Mutating a minibinder against an HxlR family regulator

The target is an HxlR family transcriptional regulator from Actinomycetes: MEAALAVLSGRWTTLVLRELIHGPRSYGDLSGALPRLSDKVLSDRLRTMVEQGRAERGETTGFPTRTTYSLTDRGLLLRPLLVELYRTGQGLLDTRGP

The starting binder has 92 residues: HSAVDLLNEMVDAQAQTSVNWARSVILNGPDGFVMEDSLVKDAIIATFERFFDDNGIPISRKEIKRRARRLMKYVRKGFREGRKLKKALKNQ

Predicted structure:
Amino acid sequence: MEAALAVLSGRWTTLVLRELIHGPRSYGDLSGALPRLSDKVLSDRLRTMVEQGRAERGETTGFPTRTTYSLTDRGLLLRPLLVELYRTGQGLLDTRGP
Amino acid sequence: HSAVDLLNEMVDAQAQTSVNWARSVILNGPDGFVMEDSLVKDAIIATFERFFDDNGIPISRKEIKRRARRLMKYVRKGFREGRKLKKALKNQ
């Protein structure tokens, strides 16, 4: 378990990044999208990502307020690269089936 | 057309795009701006994983990580080119 978690800790970060590429997400959104992560693991990963400058924590306006997470400016700069990579894969698949 | 073949094609098709993106990020950013290699590599891995997952194509994480490392060579090239160009423009 611990050795698998050490290998997967980078993967959990990438899974959280993948969700945040779609835009700001509440903790509940992230928890629901990543049900295999315990609340402790998800919370720890989000805290680390914020401390490292990969994500930022915010709140919605209004009532009730909700904590949201979003990509930082650095993370947002990645978006065109990642979108194009995904589109390239889809284009390659679309030119031929199995 | 194995999943690995598709991965290789994606990397080959994205090589120049990655250089261009990385160069632009450095050129257009503030002086001394650094984009962490690990952040970029993790995001590329996540994108490969999402793509193959969305399309129902089994692929090992090991093969994904190998191709992400290959694509990172182009990303790092772009970072170097951006720094060089930015320095040259400031000396004009």

All structures and outcomes here are a model's predictions, plausible but untested by experiment.

The first design makes three binder mutations, V25I, V34Q and N55L. Val25 rests against target Leu77, the Val34 backbone hydrogen-bonds to target Arg74, and Asn55 touches target Leu93. The prediction places it level with the incumbent, the best design so far, so the starting sequence stays. Leu55 keeps the Leu93 contact, while Ile25 and Gln34 largely let go. New polar contacts elsewhere may offset those losses.

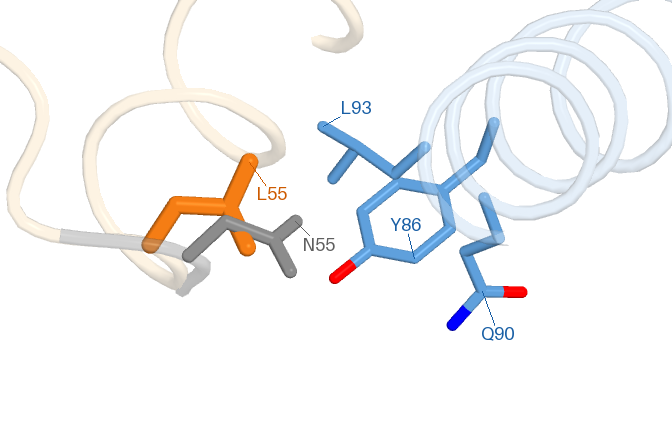
N55L near target Tyr86, Gln90 and Leu93, with the old side chain gray, the new one orange and target residues blue. Each close-up shows one of several predicted models, with close polar atoms joined by dashes; the text goes by what most predictions agree on, which may be fewer bonds.

Next come M10R, T17I and S18E in the binder's first helix. Met10 lies against target Leu85, Gly89 and Leu92, Thr17 meets target Glu84, and Ser18 grazes target Leu81. Versus the incumbent, this variant is predicted to bind more weakly. Arg10 keeps only Leu92, and binder Gln14 loses its hold on Glu84. A charge may suit that nonpolar patch poorly, though the three effects are entangled.

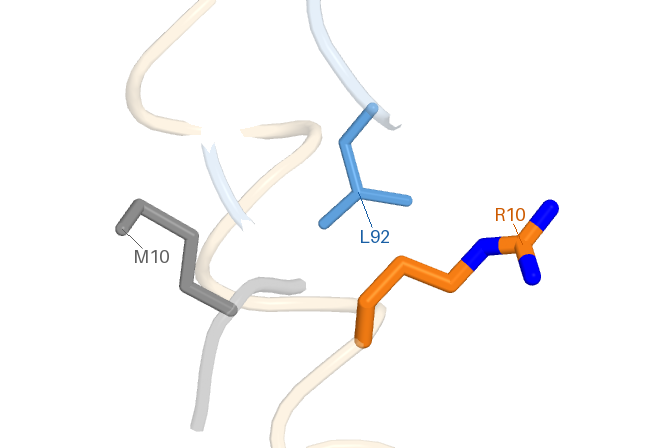
M10R beside target Leu92, with the old binder laid onto the new pose.

R61F replaces a third-helix arginine that only brushes target Gly10 and Arg11. The mutation has a neutral influence on modelled binding. The ring scarcely reaches Arg11, so it probably adds little contact surface.

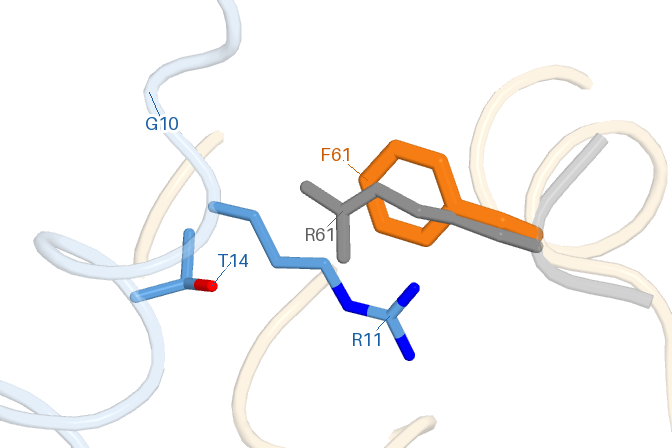
R61F with target Gly10, Arg11 and Thr14.

Another design combines M35E, R50E and R61Y. Met35, in a binder loop, touches target Arg74 and Leu77, Arg50 in the second helix sits beside the like-charged target Arg18, and Arg61 is at the fringe. The variant's predicted binding parallels the incumbent's. Glu50 still touches Arg18, while Glu35 and Tyr61 find no lasting partner. Relief of charge repulsion may balance the lost packing.

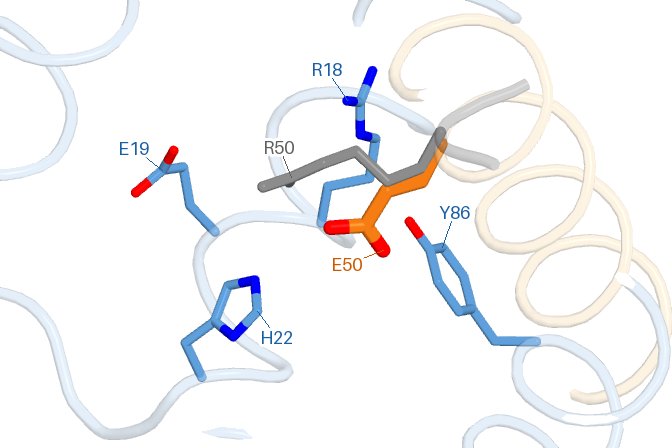
R50E with target Arg18, Glu19, His22 and Tyr86.

D53E lengthens a second-helix aspartate that has no steady contact with the target. Our calculations indicate that it is neutral toward complex formation. Glu53 does form a salt bridge with target Arg18, but such pairs often gain little because water competes for both charges.

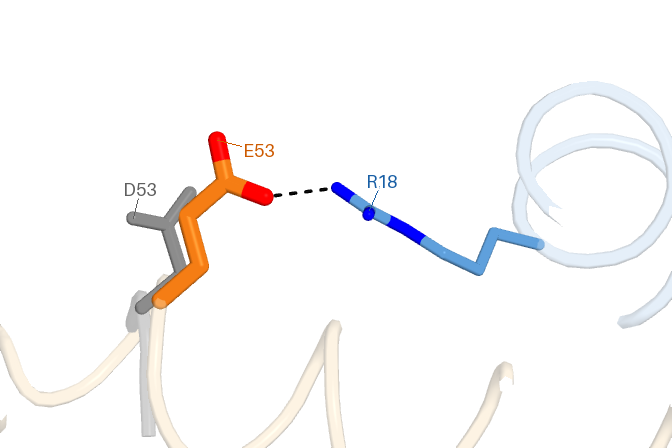
D53E beside target Arg18.

N55H changes the binder asparagine that touches target Leu93. Computed scoring puts it on a par with the incumbent. The histidine keeps that contact and also reaches target Tyr86, apparently too small an addition to matter.

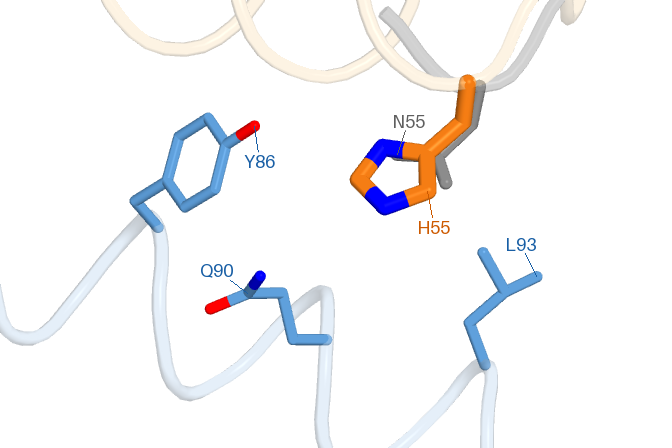
N55H with target Tyr86, Gln90 and Leu93.

S18E now appears alone, at the serine that skims target Leu81. Variant and incumbent are expected to bind about equally. Glu18 settles against Leu81 with no evident benefit. This suggests that the earlier triple's setback involves M10R, T17I or the combination.

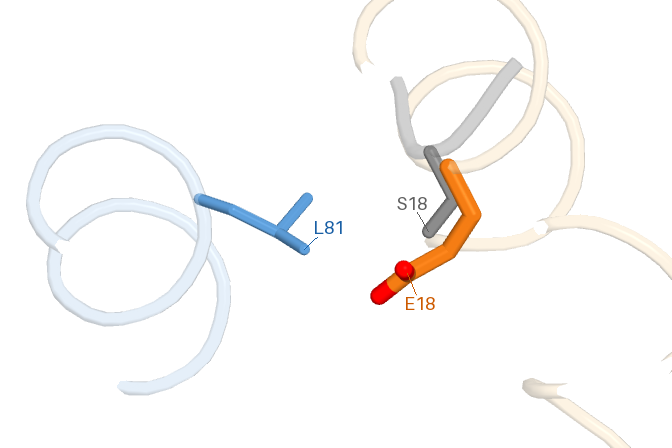
S18E beside target Leu81.

The next design joins Q14M, R50E and R61F. Gln14, in the first helix, touches target Glu84, Leu85 and Thr88, hydrogen-bonding to Thr88 and the Glu84 backbone. Arg50 faces target Arg18, and Arg61 brushes target Gly10 and Arg11. Together these mutations favor predicted binding, and all three carry forward in a new incumbent.

Met14 gives up the hydrogen bonds but keeps the same neighbors. Glu50 lies against target Arg18 and hydrogen-bonds to target His22, while Phe61 leans on target Arg11. More nonpolar packing and less positive charge near the target's arginines could both help. Q14M is the only new ingredient, but it is not tested alone, so the credit belongs to the set.

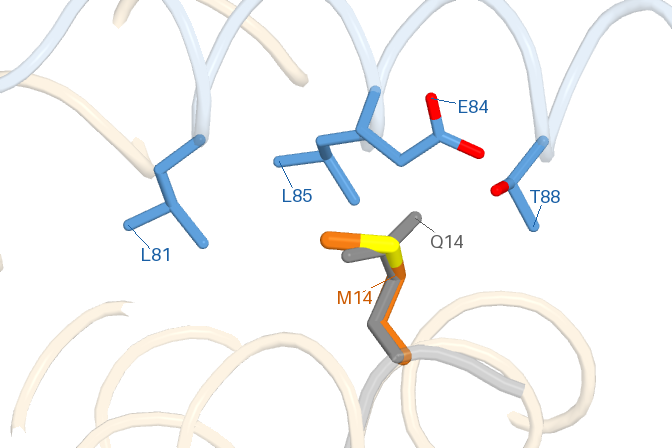
Q14M with target Leu81, Glu84, Leu85 and Thr88.

E50I puts a branched, nonpolar side chain in place of the glutamate touching target Arg18 and His22. In the model, the variant's binding underperforms the incumbent's. Ile50 meets target Tyr86 instead, and binder Asp53 loses its salt bridge to Arg18. This polar patch seems to prefer a long polar partner.

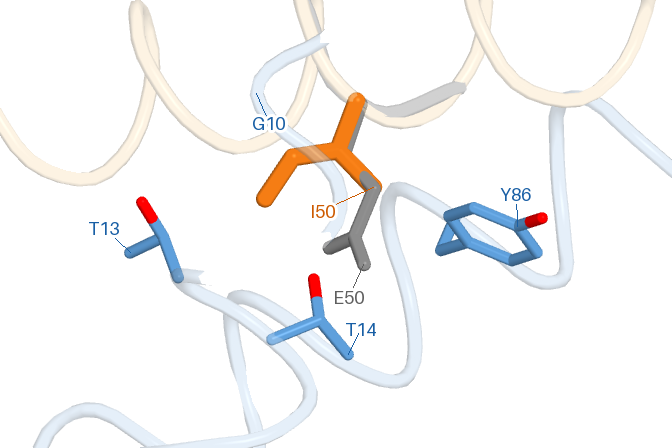
E50I with target Gly10, Thr13, Thr14 and Tyr86, the old binder overlaid on the new pose.

L39F enlarges a second-helix leucine that touches target Arg54, Arg74 and Leu78. Our calculations indicate that it strongly favors complex formation, and this design becomes the incumbent. Phe39 keeps Arg54 and Leu78 and trades Arg74 for target Leu17 and Gly75. Binder Met35 also gains a contact with Leu78. The broad ring probably fills a largely nonpolar recess better than leucine does, and here the gain belongs to a single mutation.

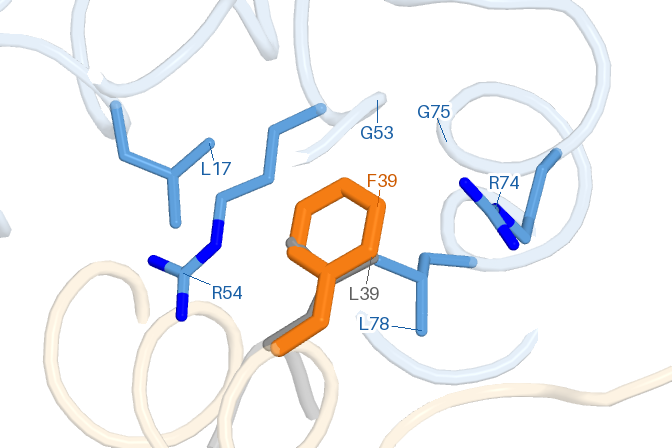
L39F with target Leu17, Arg54, Arg74, Gly75 and Leu78.

H1Y, V40F and E49S come together. His1 touches target Arg96, Val40 touches target Leu78, and Glu49 makes a salt bridge with target Arg11 and a hydrogen bond with target Thr14. The prediction ranks this design below the incumbent. Both new rings keep their predecessors' partners, but Ser49 holds neither of its own. Those lost polar links may be the cost, although the added bulk could also contribute.

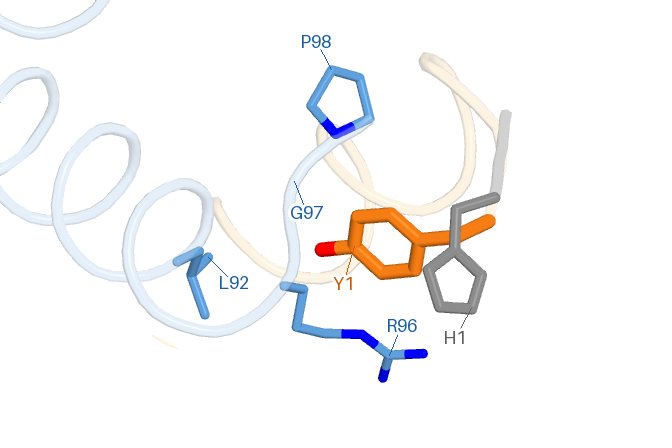
H1Y with target Leu92, Arg96, Gly97 and Pro98, the old binder overlaid on the new pose.

D42Y, F48I and F51W all fall in the second helix. Asp42 touches target Thr14 and forms a salt bridge with target Arg54, Phe48 meets target Leu85, and Phe51 nestles among target Tyr86, Gly89, Gln90 and Leu93. Set against the incumbent, the variant has weaker predicted binding. Ile48 and Trp51 keep their neighbors, and Trp51 adds a hydrogen bond to Gln90. However, Tyr42 gives up the salt bridge, and binder Met10 and Ile57 lose packing, which may outweigh the gains.

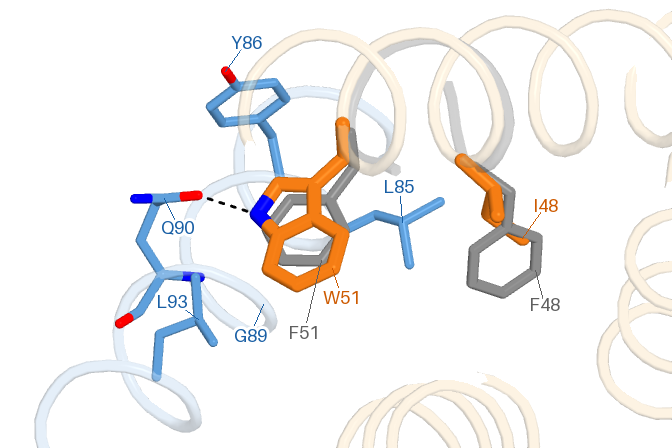
F51W and F48I with target Leu85, Tyr86, Gly89, Gln90 and Leu93.

F61D swaps the ring resting on target Gly10 and Arg11 for a short acid. Its influence on computed binding is neutral. Asp61 forms a salt bridge with Arg11, apparently an even trade at a tolerant position.

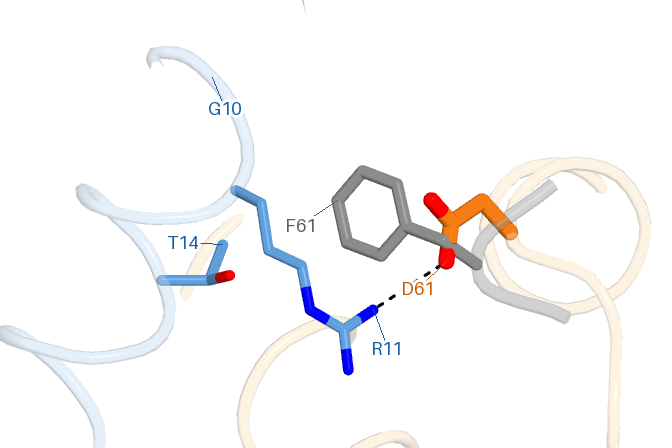
F61D with target Gly10, Arg11 and Thr14.

E50P places proline where the binder's glutamate meets target Arg18 and His22. The variant's predicted binding falls far short of the incumbent's. Pro50 has no stable partner, the binder shifts, and its Asp42, Ile44 and Ala46 each lose a contact. Proline cannot donate a backbone hydrogen bond, so it probably distorts this central helix as well as removing the glutamate's interactions.

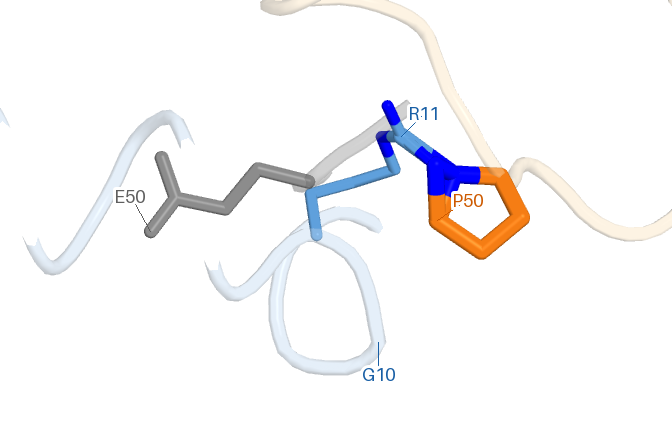
E50P with target Gly10 and Arg11, the old binder overlaid on the new pose.

M35L alters the loop methionine lying across target Arg74, Leu77 and Leu78. The calculations find it neutral toward complex formation. Leu35 drops Leu77 but holds the other two, which appears to be enough.

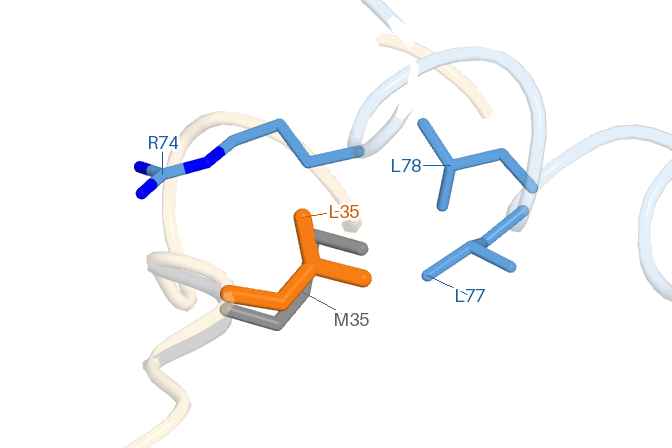
M35L with target Arg74, Leu77 and Leu78.

F39K, F51A and I57K change three nonpolar binder residues. Phe39 occupies the site by target Leu17 and Leu78, Phe51 spans target Tyr86 to Leu93, and Ile57, in a loop, also touches Leu93. Computed scoring places the design far below the incumbent. The model cannot position it reliably, so there are no new contacts to interpret. Losing hydrophobic packing at both ends of the second helix is a plausible cause.

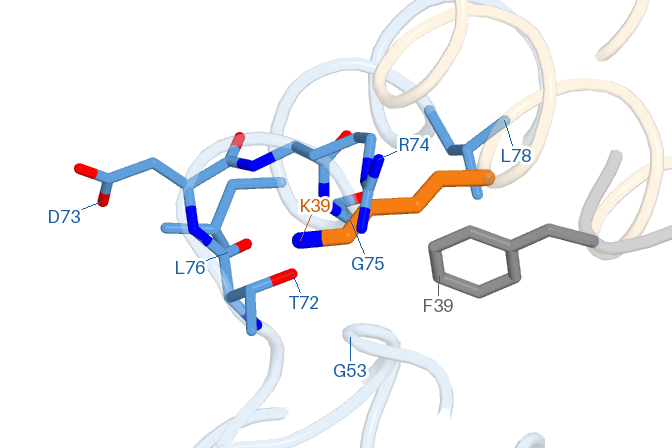
F39K with target Gly53, Arg74, Gly75 and Leu78, the variant laid onto the earlier design's pose.

I45L moves the branch point of a second-helix side chain that touches target Thr14. Compared with the incumbent, the variant is expected to bind more weakly. Leu45 still touches Thr14, though binder Asp42 no longer does. So small a contact change does not clearly explain the result.

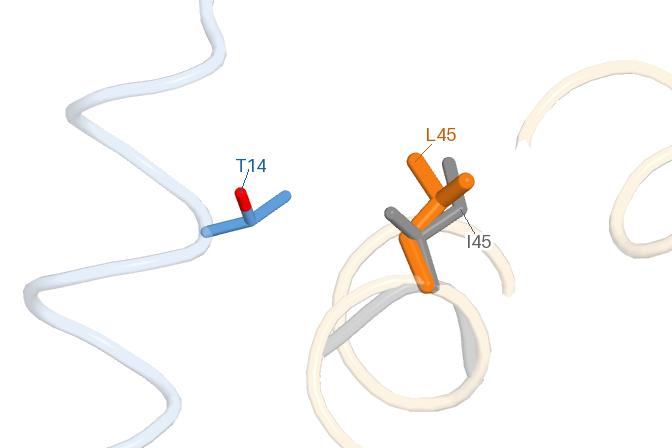
I45L beside target Thr14.

The best design overall carries Q14M, L39F, R50E and R61F. Its interface is modelled with confidence, and it is predicted to bind far better than the start.

Its sequence is: HSAVDLLNEMVDAMAQTSVNWARSVILNGPDGFVMEDSFVKDAIIATFEEFFDDNGIPISFKEIKRRARRLMKYVRKGFREGRKLKKALKNQ

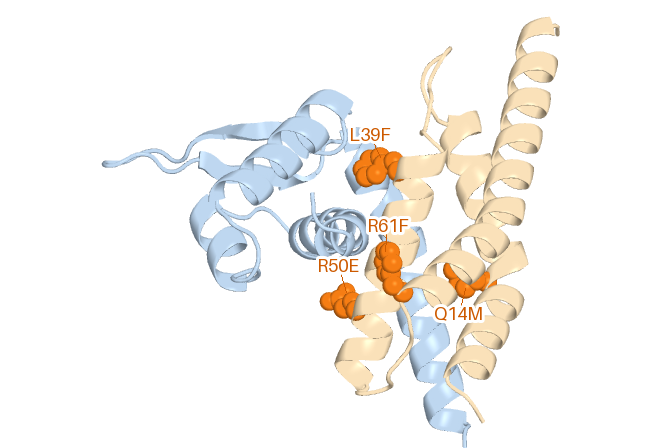
The final complex, with the target pale blue, the binder pale orange and the side chains that differ from the start as orange spheres.

The predictions favor a binder that covers the target's leucine-rich helical surface with nonpolar side chains. The clearest preference is phenylalanine at binder position 39, reaching target Leu17 and Leu78. Binder Met10, Met14, Trp21, Phe48 and Phe51 continue that cover through to target Leu93, though their individual contributions are not isolated.

Alongside it, the favored design meets the target's arginines with acids: binder Asp42 with Arg54, Glu49 with Arg11, and Glu50 and Asp53 with Arg18. Binder positions 18, 35, 55 and 61 tolerate the single mutations tried, and an extra contact there need not help. The predictions argue against proline or isoleucine at position 50 and leucine at 45. More tentatively, since the evidence comes from combined mutations, they discourage putting positive charges into the nonpolar face, shrinking Phe51, or removing the acids at 42 and 49.